Reworking a Minibinder Against a Chloroflexota Hsp90, One Candidate at a Time

The target is the molecular chaperone Hsp90 from an unclassified member of the Chloroflexota; the chain used here may be only one domain of it.

Target sequence: MIRQMLYSGPSRAVLHEAYAKMGRIDEHAPIRTRSEIDIDAPIERVWEQLIDLPAWPTIDPSFRRVRLGASLAVDAHFSFVLNNFPIRARIAVFEPGRELTWTGVSLWFKAVDQHRLEPGIGGGTHYTVAESLAGILAPLFINSAQLKAQHDRWQAAFKRIVENSG

Starting binder sequence: MSSAEKKSRIIRKVSENFPDEKAIKEFEKFLEYIESSPASDILLKIFLIILREVDYEEYADDDDDEDVKFFFSKLPKFFKVLVKLLN

Predicted starting complex, target first:
């Protein structure tokens, strides 16, 4: 318990370059999640909705004040607020139709957020979200079950929007 | 490093990077609160570690970010939870 409370993980730079860009989350982080959902829509449509970050608050109001500084690309910066946590993000992987991954910080907390798309059944899409979250005292703010519930709610709302757009 | 020195470092670091009068006053009250705790030394050390872990560069140009100010002002509340867990 105390060891998990004091785990801070790799530096921001190492997390970004050696983990996120390399397809990895911090597997030693006390908070780790994986959520997935099948969406009855082509990957191209799912991708277009996923990368429309300014629309995320209309899909899930837990997101607020999404600000993009430049075009989405590896190492581009953006920011948002999630459940009152002010997040500053930097894109680590940007592969159209396949992966959007970033490292995010909220003061001293650090995360890898992986969003991956694969072909699904019947021309649909399989969407996976994985996250690691670390920082001194992070388990006092959120645990893995709470974070997974948040990701599950996001994916359900996202699925509804994508499937009903037309 | 003495408790007084740790306390001074915390206040200086907060004032330099998050200059909000209300938040600074809440930190001062909190530091007085933990001085009476038998765990005060370890609590001050943990807080200094957290302040060193903050990514100040990501927030350097956020001179009026209300969400950052709000989050920072709530840190003493979370440390009070830690005090209860250690007691």
């Amino acid at each position: 318990m105390i060891r998990q409370m004091l785990y801070s993980g790799p530096s921001r730079a190492v997390l970004h370059e050696a983990y996120a860009k390399m397809g990895r989350i911090d597997e030693h982080a006390p908070i780790r999640t994986r959520s997935e959902i099948d969406i009855d829509a082509p990957i191209e449509r799912v991708w277009e909705q996923l990368i429309d970050l300014p629309a995320w608050p209309t899909i899930d109001p837990s997101f607020r004040r999404v600000r993009l500084g430049a075009s989405l690309a590896v190492d581009a910066h953006f920011s948002f607020v999630l459940n009152n946590f002010p997040i500053r993000a930097r894109i680590a992987v940007f592969e159209p139709g396949r992966e959007l991954t970033w490292t995010g910080v909220s003061l001293w907390f650090k995360a890898v957020d992986q969003h991956r798309l694969e072909p699904g059944i019947g021309g649909g899409t399989h969407y996976t979200v994985a996250e690691s979250l670390a920082g001194i005292l992070a388990p006092l703010f959120i645990n893995s079950a709470q974070l997974k519930a948040q990701h599950d709610r996001w994916q359900a709302a996202f699925k509804r929007i994508v499937e009903n757009s037309g | 490093m003495s408790s007084a020195e740790k306390k001074s470092r915390i206040i200086r670091k907060v004032s330099e990077n998050f200059p909000d009068e209300k938040a600074i006053k809440e930190f001062e009250k909190f530091l007085e609160y933990i001085e009476s705790s038998p765990a005060s030394d370890i609590l001050l050390k943990i807080f200094l570690i957290i302040l060193r872990e903050v990514d100040y560069e990501e927030y350097a140009d956020d001179d009026d970010d209300e969400d950052v100010k709000f989050f920072f002002s709530k840190l003493p509340k979370f440390f009070k939870v830690l005090v209860k867990l250690l007691n």

Every structure here, and every verdict on whether a change helps, hurts or leaves binding alone, is computed, not measured.

The first candidate carries two substitutions, F47A and D67L. Taken together, they may well bind the target more tightly than the starting design, by prediction. Binder residue 67 sits on helix 4, where D67 pairs with the target's R64 and R65 and also touches its V81. L67 gives up both salt bridges and rests against V81, N84 and P86 instead. Nearby, the binder's D61 and D64 pick up salt bridges with the target's R67 and R88, while D55 loses one with R12. A likely reason is that a greasy leucine suits V81 and P86 better than a charged aspartate does. F47, on helix 3, has no steady target contact before or after, so its share is unknown. Both substitutions are carried forward.

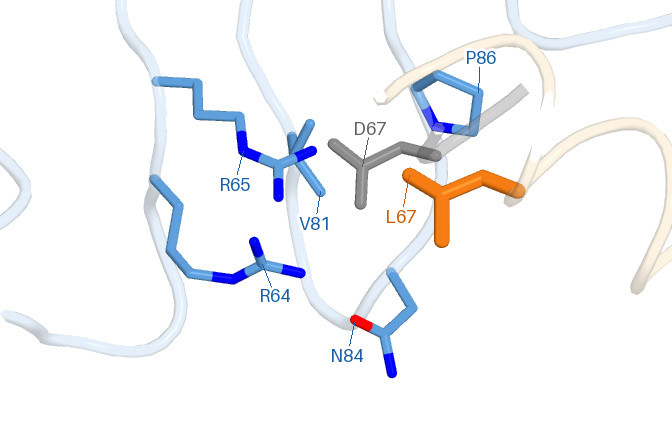
Close-up of D67L, with the old side chain in gray, the new one in orange and the target's R64, R65, V81, N84 and P86 in blue. Throughout, dashed lines are the polar contacts of just the one model drawn; a bond that most other predictions lack is treated as absent in the text.

Next come F71Y and V81I, both on helix 4 of the binder. Versus the running best, the pair is predicted to bind about equally well. F71 lies against the target's N84, F85 and L107. Y71 keeps those neighbors, adds F141, and its side chain hydrogen-bonds to the backbone of N84. At binder position 81, the valine's contact with the target's L140 fades to a light touch once isoleucine replaces it. The binder's D63 also gains a salt bridge with R67. Perhaps these small gains and losses cancel, though the two substitutions are not separated. The running best stays as it was.

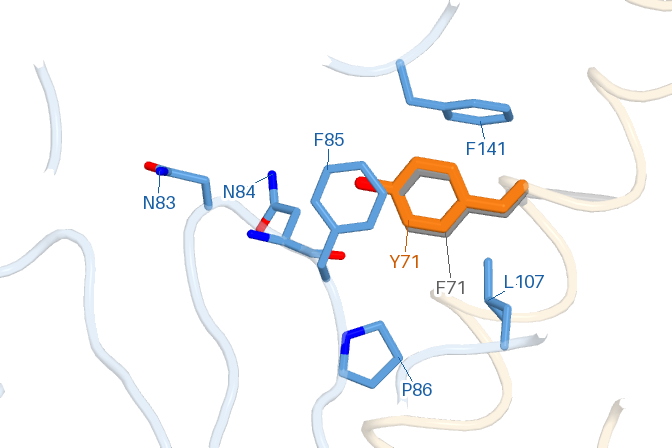
Close-up of F71Y, with the target's N83, N84, F85, P86, L107 and F141.

The following candidate makes three substitutions on helix 4: F70K, F71N and F78K. It is this trio whose consequences are reported here: predicted binding worsens greatly. Before the change, F71 packs against the target's N84, F85 and L107, and F78 against L140 and F141, while F70 has no steady contact. Afterward the model finds no bound arrangement it can trust, so there are no new contacts to compare. The likely trouble is that polar and charged side chains replace aromatic ones facing a greasy surface, but the trio cannot say which substitution matters most. None is kept.

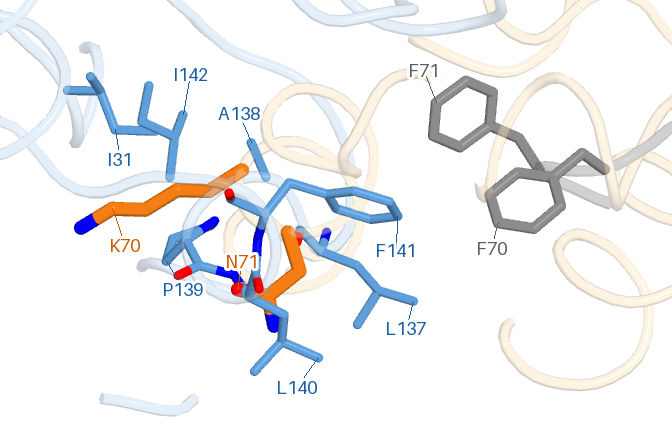
Close-up of F71N and F70K, with the variant laid onto the earlier design's pose, beside the target's I31, L137, A138, P139, L140, F141 and I142.

I50L and E58L are tried together next. With them, the binder becomes a much weaker one, by prediction. I50, on helix 3, packs against the target's W108 and I136. E58, in the loop between helices 3 and 4, forms a salt bridge with the target's R12, packs against R88, and hydrogen-bonds to R88 through its own backbone. The variant has no trustworthy bound pose, so what replaces these contacts is unknown. Leucine cannot make the salt bridge with R12, but the contacts do not show whether that loss or the change at 50 is to blame. The running best is unchanged.

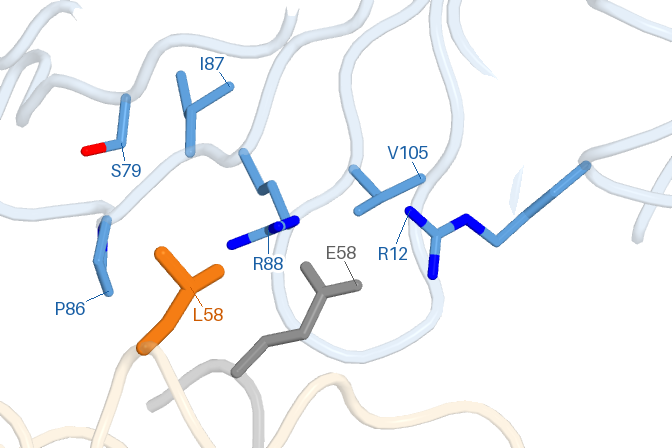
Close-up of E58L, with the target's R12, S79, P86, I87, R88 and V105.

L67F returns to the helix 4 position altered in the first candidate. Taken alone, it may well bind the target more tightly than the running best, according to the prediction. L67 packs against the target's V81, N84 and P86; F67 lets go of V81, holds N84 and P86, and adds F85. The binder's F71 and F72 also gain contacts, with W108 and L107 respectively. Because this substitution stands alone, the predicted gain belongs to it. A reasonable inference is that the larger aromatic ring covers more of the nonpolar surface around F85 and P86. F67 is carried forward.

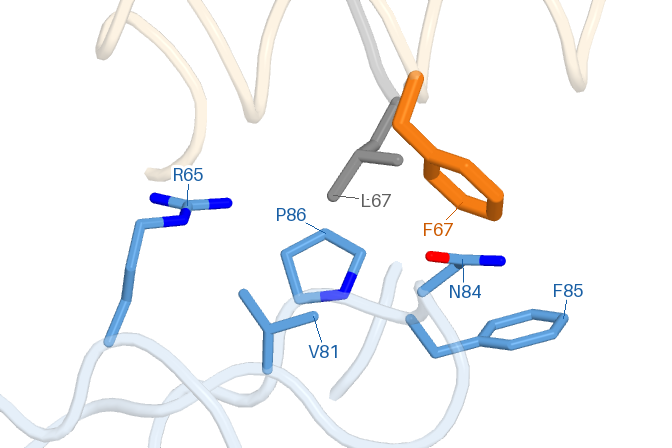
Close-up of L67F, with the target's R65, V81, N84, F85 and P86.

Now F71I is tested by itself. Versus the running best, it is predicted to bind far worse. F71 packs against the target's F85, L107, W108 and F141; I71 keeps the last three but loses F85. Elsewhere, the binder's D63 no longer rests on R65, nor F72 on L107. Isoleucine is smaller and has no ring, so it probably fills this site less well in this sequence. F71 stays.

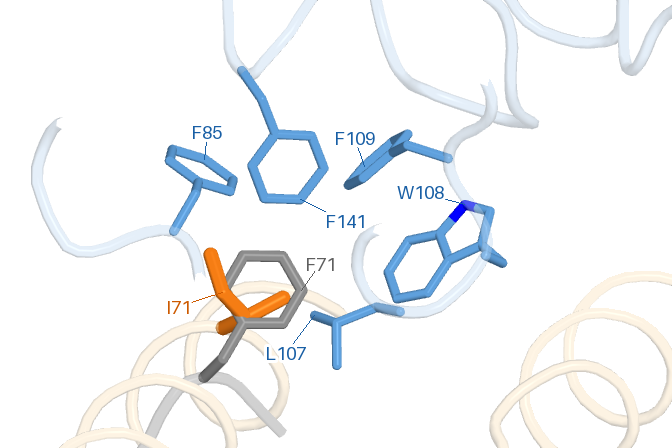
Close-up of F71I, with the target's F85, L107, W108, F109 and F141.

The same F71I comes back with R12K, a substitution on the binder's helix 1. It is this pair that is judged next: predicted binding again worsens greatly. The binder's residue 12 has no steady target contact as arginine or as lysine. I71 once more loses F85 while keeping L107, W108 and F141. The binder's E58 also loses its salt bridge with the target's own R12, a different residue from the one substituted. Since F71I alone already fares this badly, it may account for most of the loss. Neither substitution is kept.

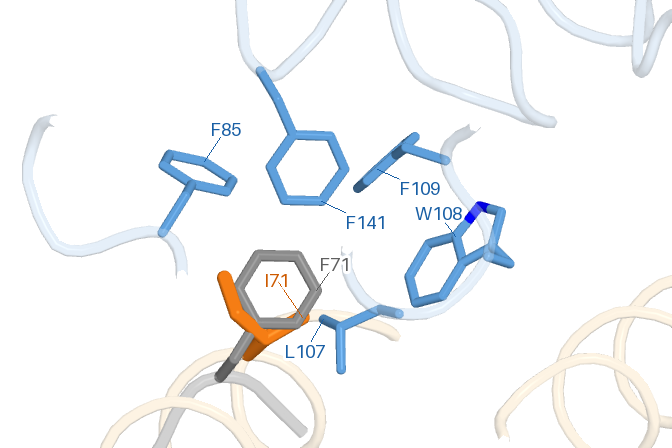
Close-up of F71I in the candidate that also carries R12K, with the target's F85, L107, W108, F109 and F141.

F67L and F71I are combined next. With both in place, the binder becomes a much weaker one, again by prediction. L67 regains the target's V81 but loses F85, while I71 keeps F85 and L107 and loses W108 and F141. Some polar contacts appear: the binder's E53 hydrogen-bonds to S8, and the side chain of Y59 to the backbone of V105. They do not rescue the prediction, perhaps because two aromatic rings have been given up at once. Both phenylalanines remain.

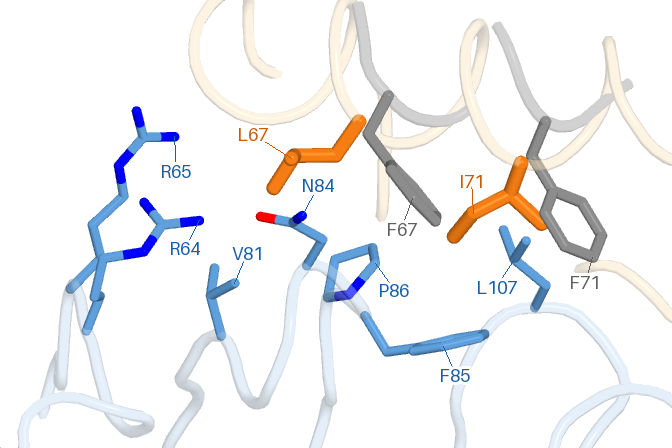
Close-up of F71I and F67L, with the target's R64, R65, V81, N84, F85, P86 and L107.

The next candidate pairs D63E with F67L, both on helix 4. Taken together, they may well bind the target less tightly than the running best, by prediction. D63 rests against the target's R65; E63 does so too, and adds salt bridges with R65 and R67. L67 trades F85 for V81, as before. Losing the aromatic contact with F85 may outweigh the added charge pairing, but the pair does not settle it. Neither is carried forward.

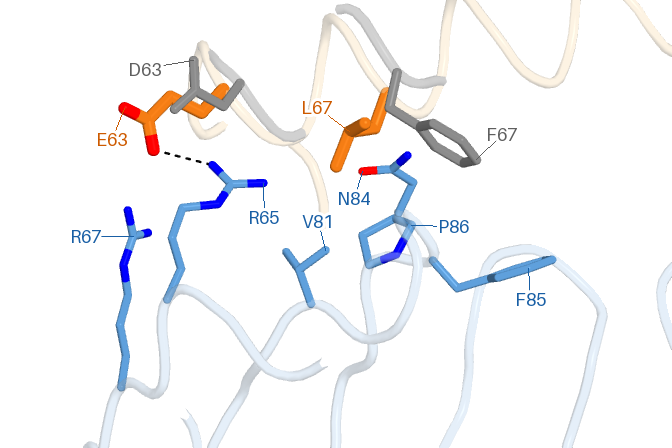
Close-up of F67L and D63E, with the target's R65, R67, V81, N84, F85 and P86.

D63E then gets its own test. Versus the running best, it is predicted to bind worse. E63 still packs against the target's R65 and gains a salt bridge with it. Nearby, the binder's D62 gains a salt bridge with R88, while D61 loses one with R67. On paper this looks like an even trade or better, so the contacts do not explain the drop. D63 stays for now.

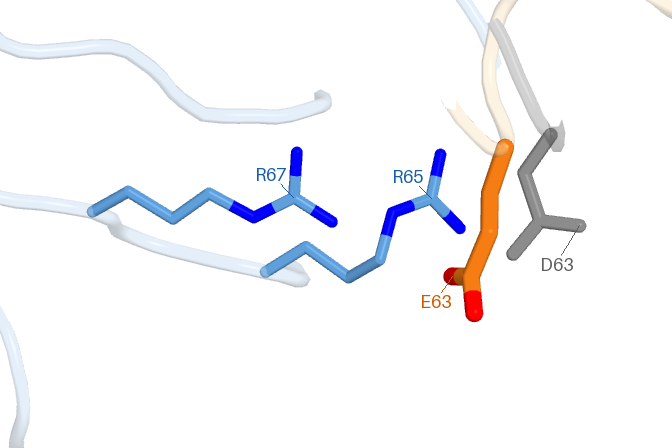
Close-up of D63E, with the target's R65 and R67.

I50A and F72L are made together. It is a pair whose predicted consequence is severe: binding worsens greatly. I50, on helix 3, packs against the target's W108 and I136, and F72, on helix 4, against L107 and W108. The variant settles into no reliable bound pose. Both replacements are smaller, and both original residues touch W108, so thinner cover over that tryptophan is a plausible cause. The two effects are not separated, and the running best holds.

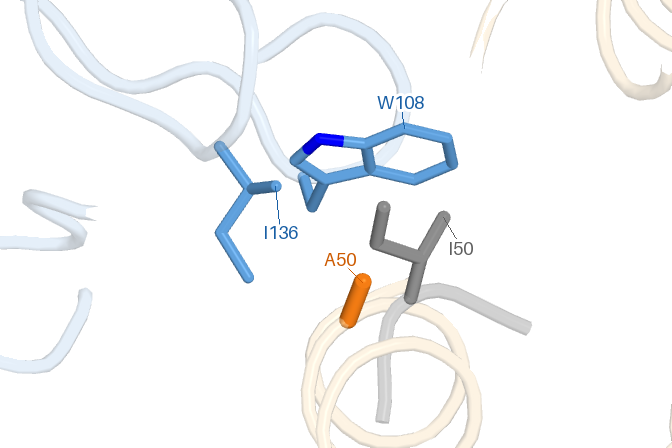
Close-up of I50A, with the target's W108 and I136.

E58D and F67I follow. With them, the binder becomes a much weaker one, by prediction. D58 keeps everything E58 had: the salt bridge with the target's R12, the packing on R88 and the hydrogen bond from its backbone to R88. I67, however, keeps only P86, losing N84 and F85. The binder's D64 and F72 also lose contacts, with P86 and with L107 and W108. The smaller, ringless side chain at 67 is the likelier culprit, though this remains an inference from a pair. Neither is kept.

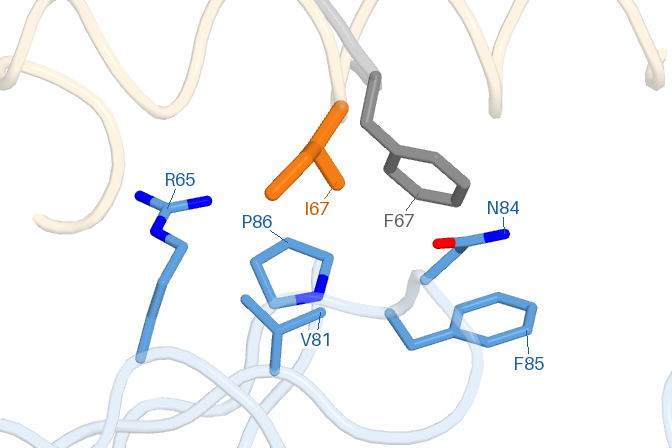
Close-up of F67I, with the target's R65, V81, N84, F85 and P86.

Three helix 4 substitutions come next: D63E, F71I and F79M. Taken together, they may well bind the target more tightly than the running best, by prediction. E63 pairs with the target's R64 and R65. I71 keeps L107 and W108 but loses F85 and F141, and M79 holds the same contact with L137 that F79 had. D63E and F71I each look harmful alone in this same background, so the benefit must come from F79M, from the combination, or from both. The contacts do not say which. All three are carried forward.

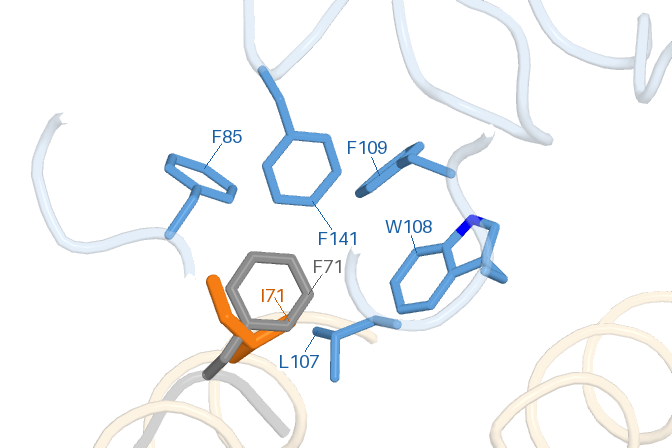
Close-up of F71I in the candidate that also carries D63E and F79M, with the target's F85, L107, W108, F109 and F141.

I42F and E58R are then added. Versus the running best, the pair is predicted to bind better. On helix 3, I42 has no steady target contact, whereas F42 packs against L6. In the loop, R58 loses the salt bridge with the target's R12 and the packing on R88, but its backbone still hydrogen-bonds to R88. The binder's E53 and D55 gain salt bridges with K110 and R88, while Y59 loses its contacts with L107. The larger ring reaching L6 may help, but the credit cannot be divided. Both are kept.

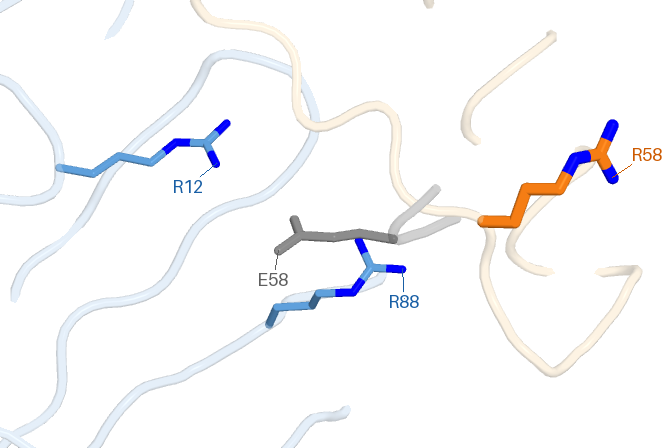
Close-up of E58R, with the target's R12 and R88.

F78K is tested alone. It is a single substitution with a heavy predicted cost: binding worsens greatly. On helix 4, F78 packs against the target's L140 and F141; with K78 the model has no dependable bound pose. A charged lysine is probably a poor replacement for a ring resting on two nonpolar residues. F78 stays.

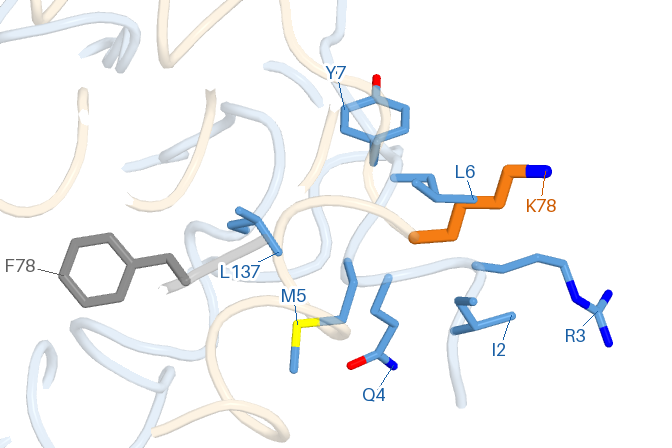
Close-up of F78K, with the variant laid onto the earlier design's pose, beside the target's I2, R3, Q4, M5, L6, Y7 and L137.

The next candidate combines R58E, F67L and F78K. With all three, the binder becomes a much weaker one, by prediction. R58 has its backbone hydrogen bond to the target's R88, F67 packs against N84, F85 and P86, and F78 against L140 and F141. No reliable pose emerges to show what replaces them. F78K alone is already this damaging and may be enough to explain the result, leaving the other two unresolved. None is carried forward.

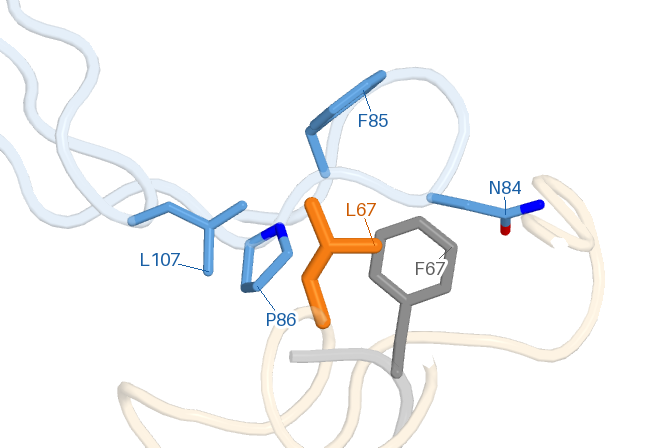
Close-up of F67L, with the target's N84, F85, P86 and L107.

The overall best is therefore the candidate that added I42F and E58R, on top of F47A, D63E, F67, F71I and F79M. It is predicted to bind far better than the starting design, with a confidently modelled interface.

Final binder sequence: MSSAEKKSRIIRKVSENFPDEKAIKEFEKFLEYIESSPASDFLLKIALIILREVDYERYADDEDDEFVKFIFSKLPKFMKVLVKLLN

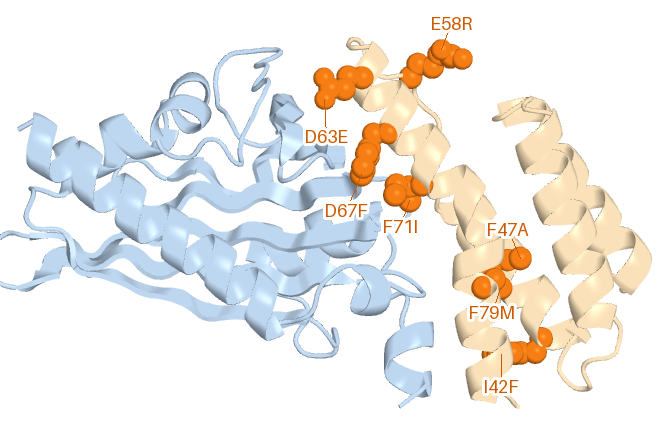
The whole final complex, with the target in pale blue, the binder in pale orange and the side chains that differ from the start as orange spheres.

What does this target want from a binder? The predictions favor a nonpolar face on helix 4, flanked by acids. Position 67 has the clearest lesson: phenylalanine over leucine, against N84, F85 and P86, with isoleucine doubtful. Position 78 should stay aromatic, against L140 and F141; lysine there is heavily penalized. Position 71 depends on context: tyrosine is tolerated alongside V81I, and isoleucine fails alone yet belongs to the best design, so it should be tested with its neighbors. On helix 3, I50 is best left alone, since both candidates that change it do badly, and a phenylalanine at 42 is worth trying for L6.

Around the target's arginines and K110, acidic residues such as E53, D55, D61, E63 and D64 make salt bridges in the final model. Yet an added salt bridge is no guarantee, as D63E alone shows. At 58, arginine is accepted in a winning pair, so the salt bridge with the target's R12 seems dispensable there. Above all, the predictions advise against putting charge where the binder meets the greasy patch, or shrinking several of its large side chains at once.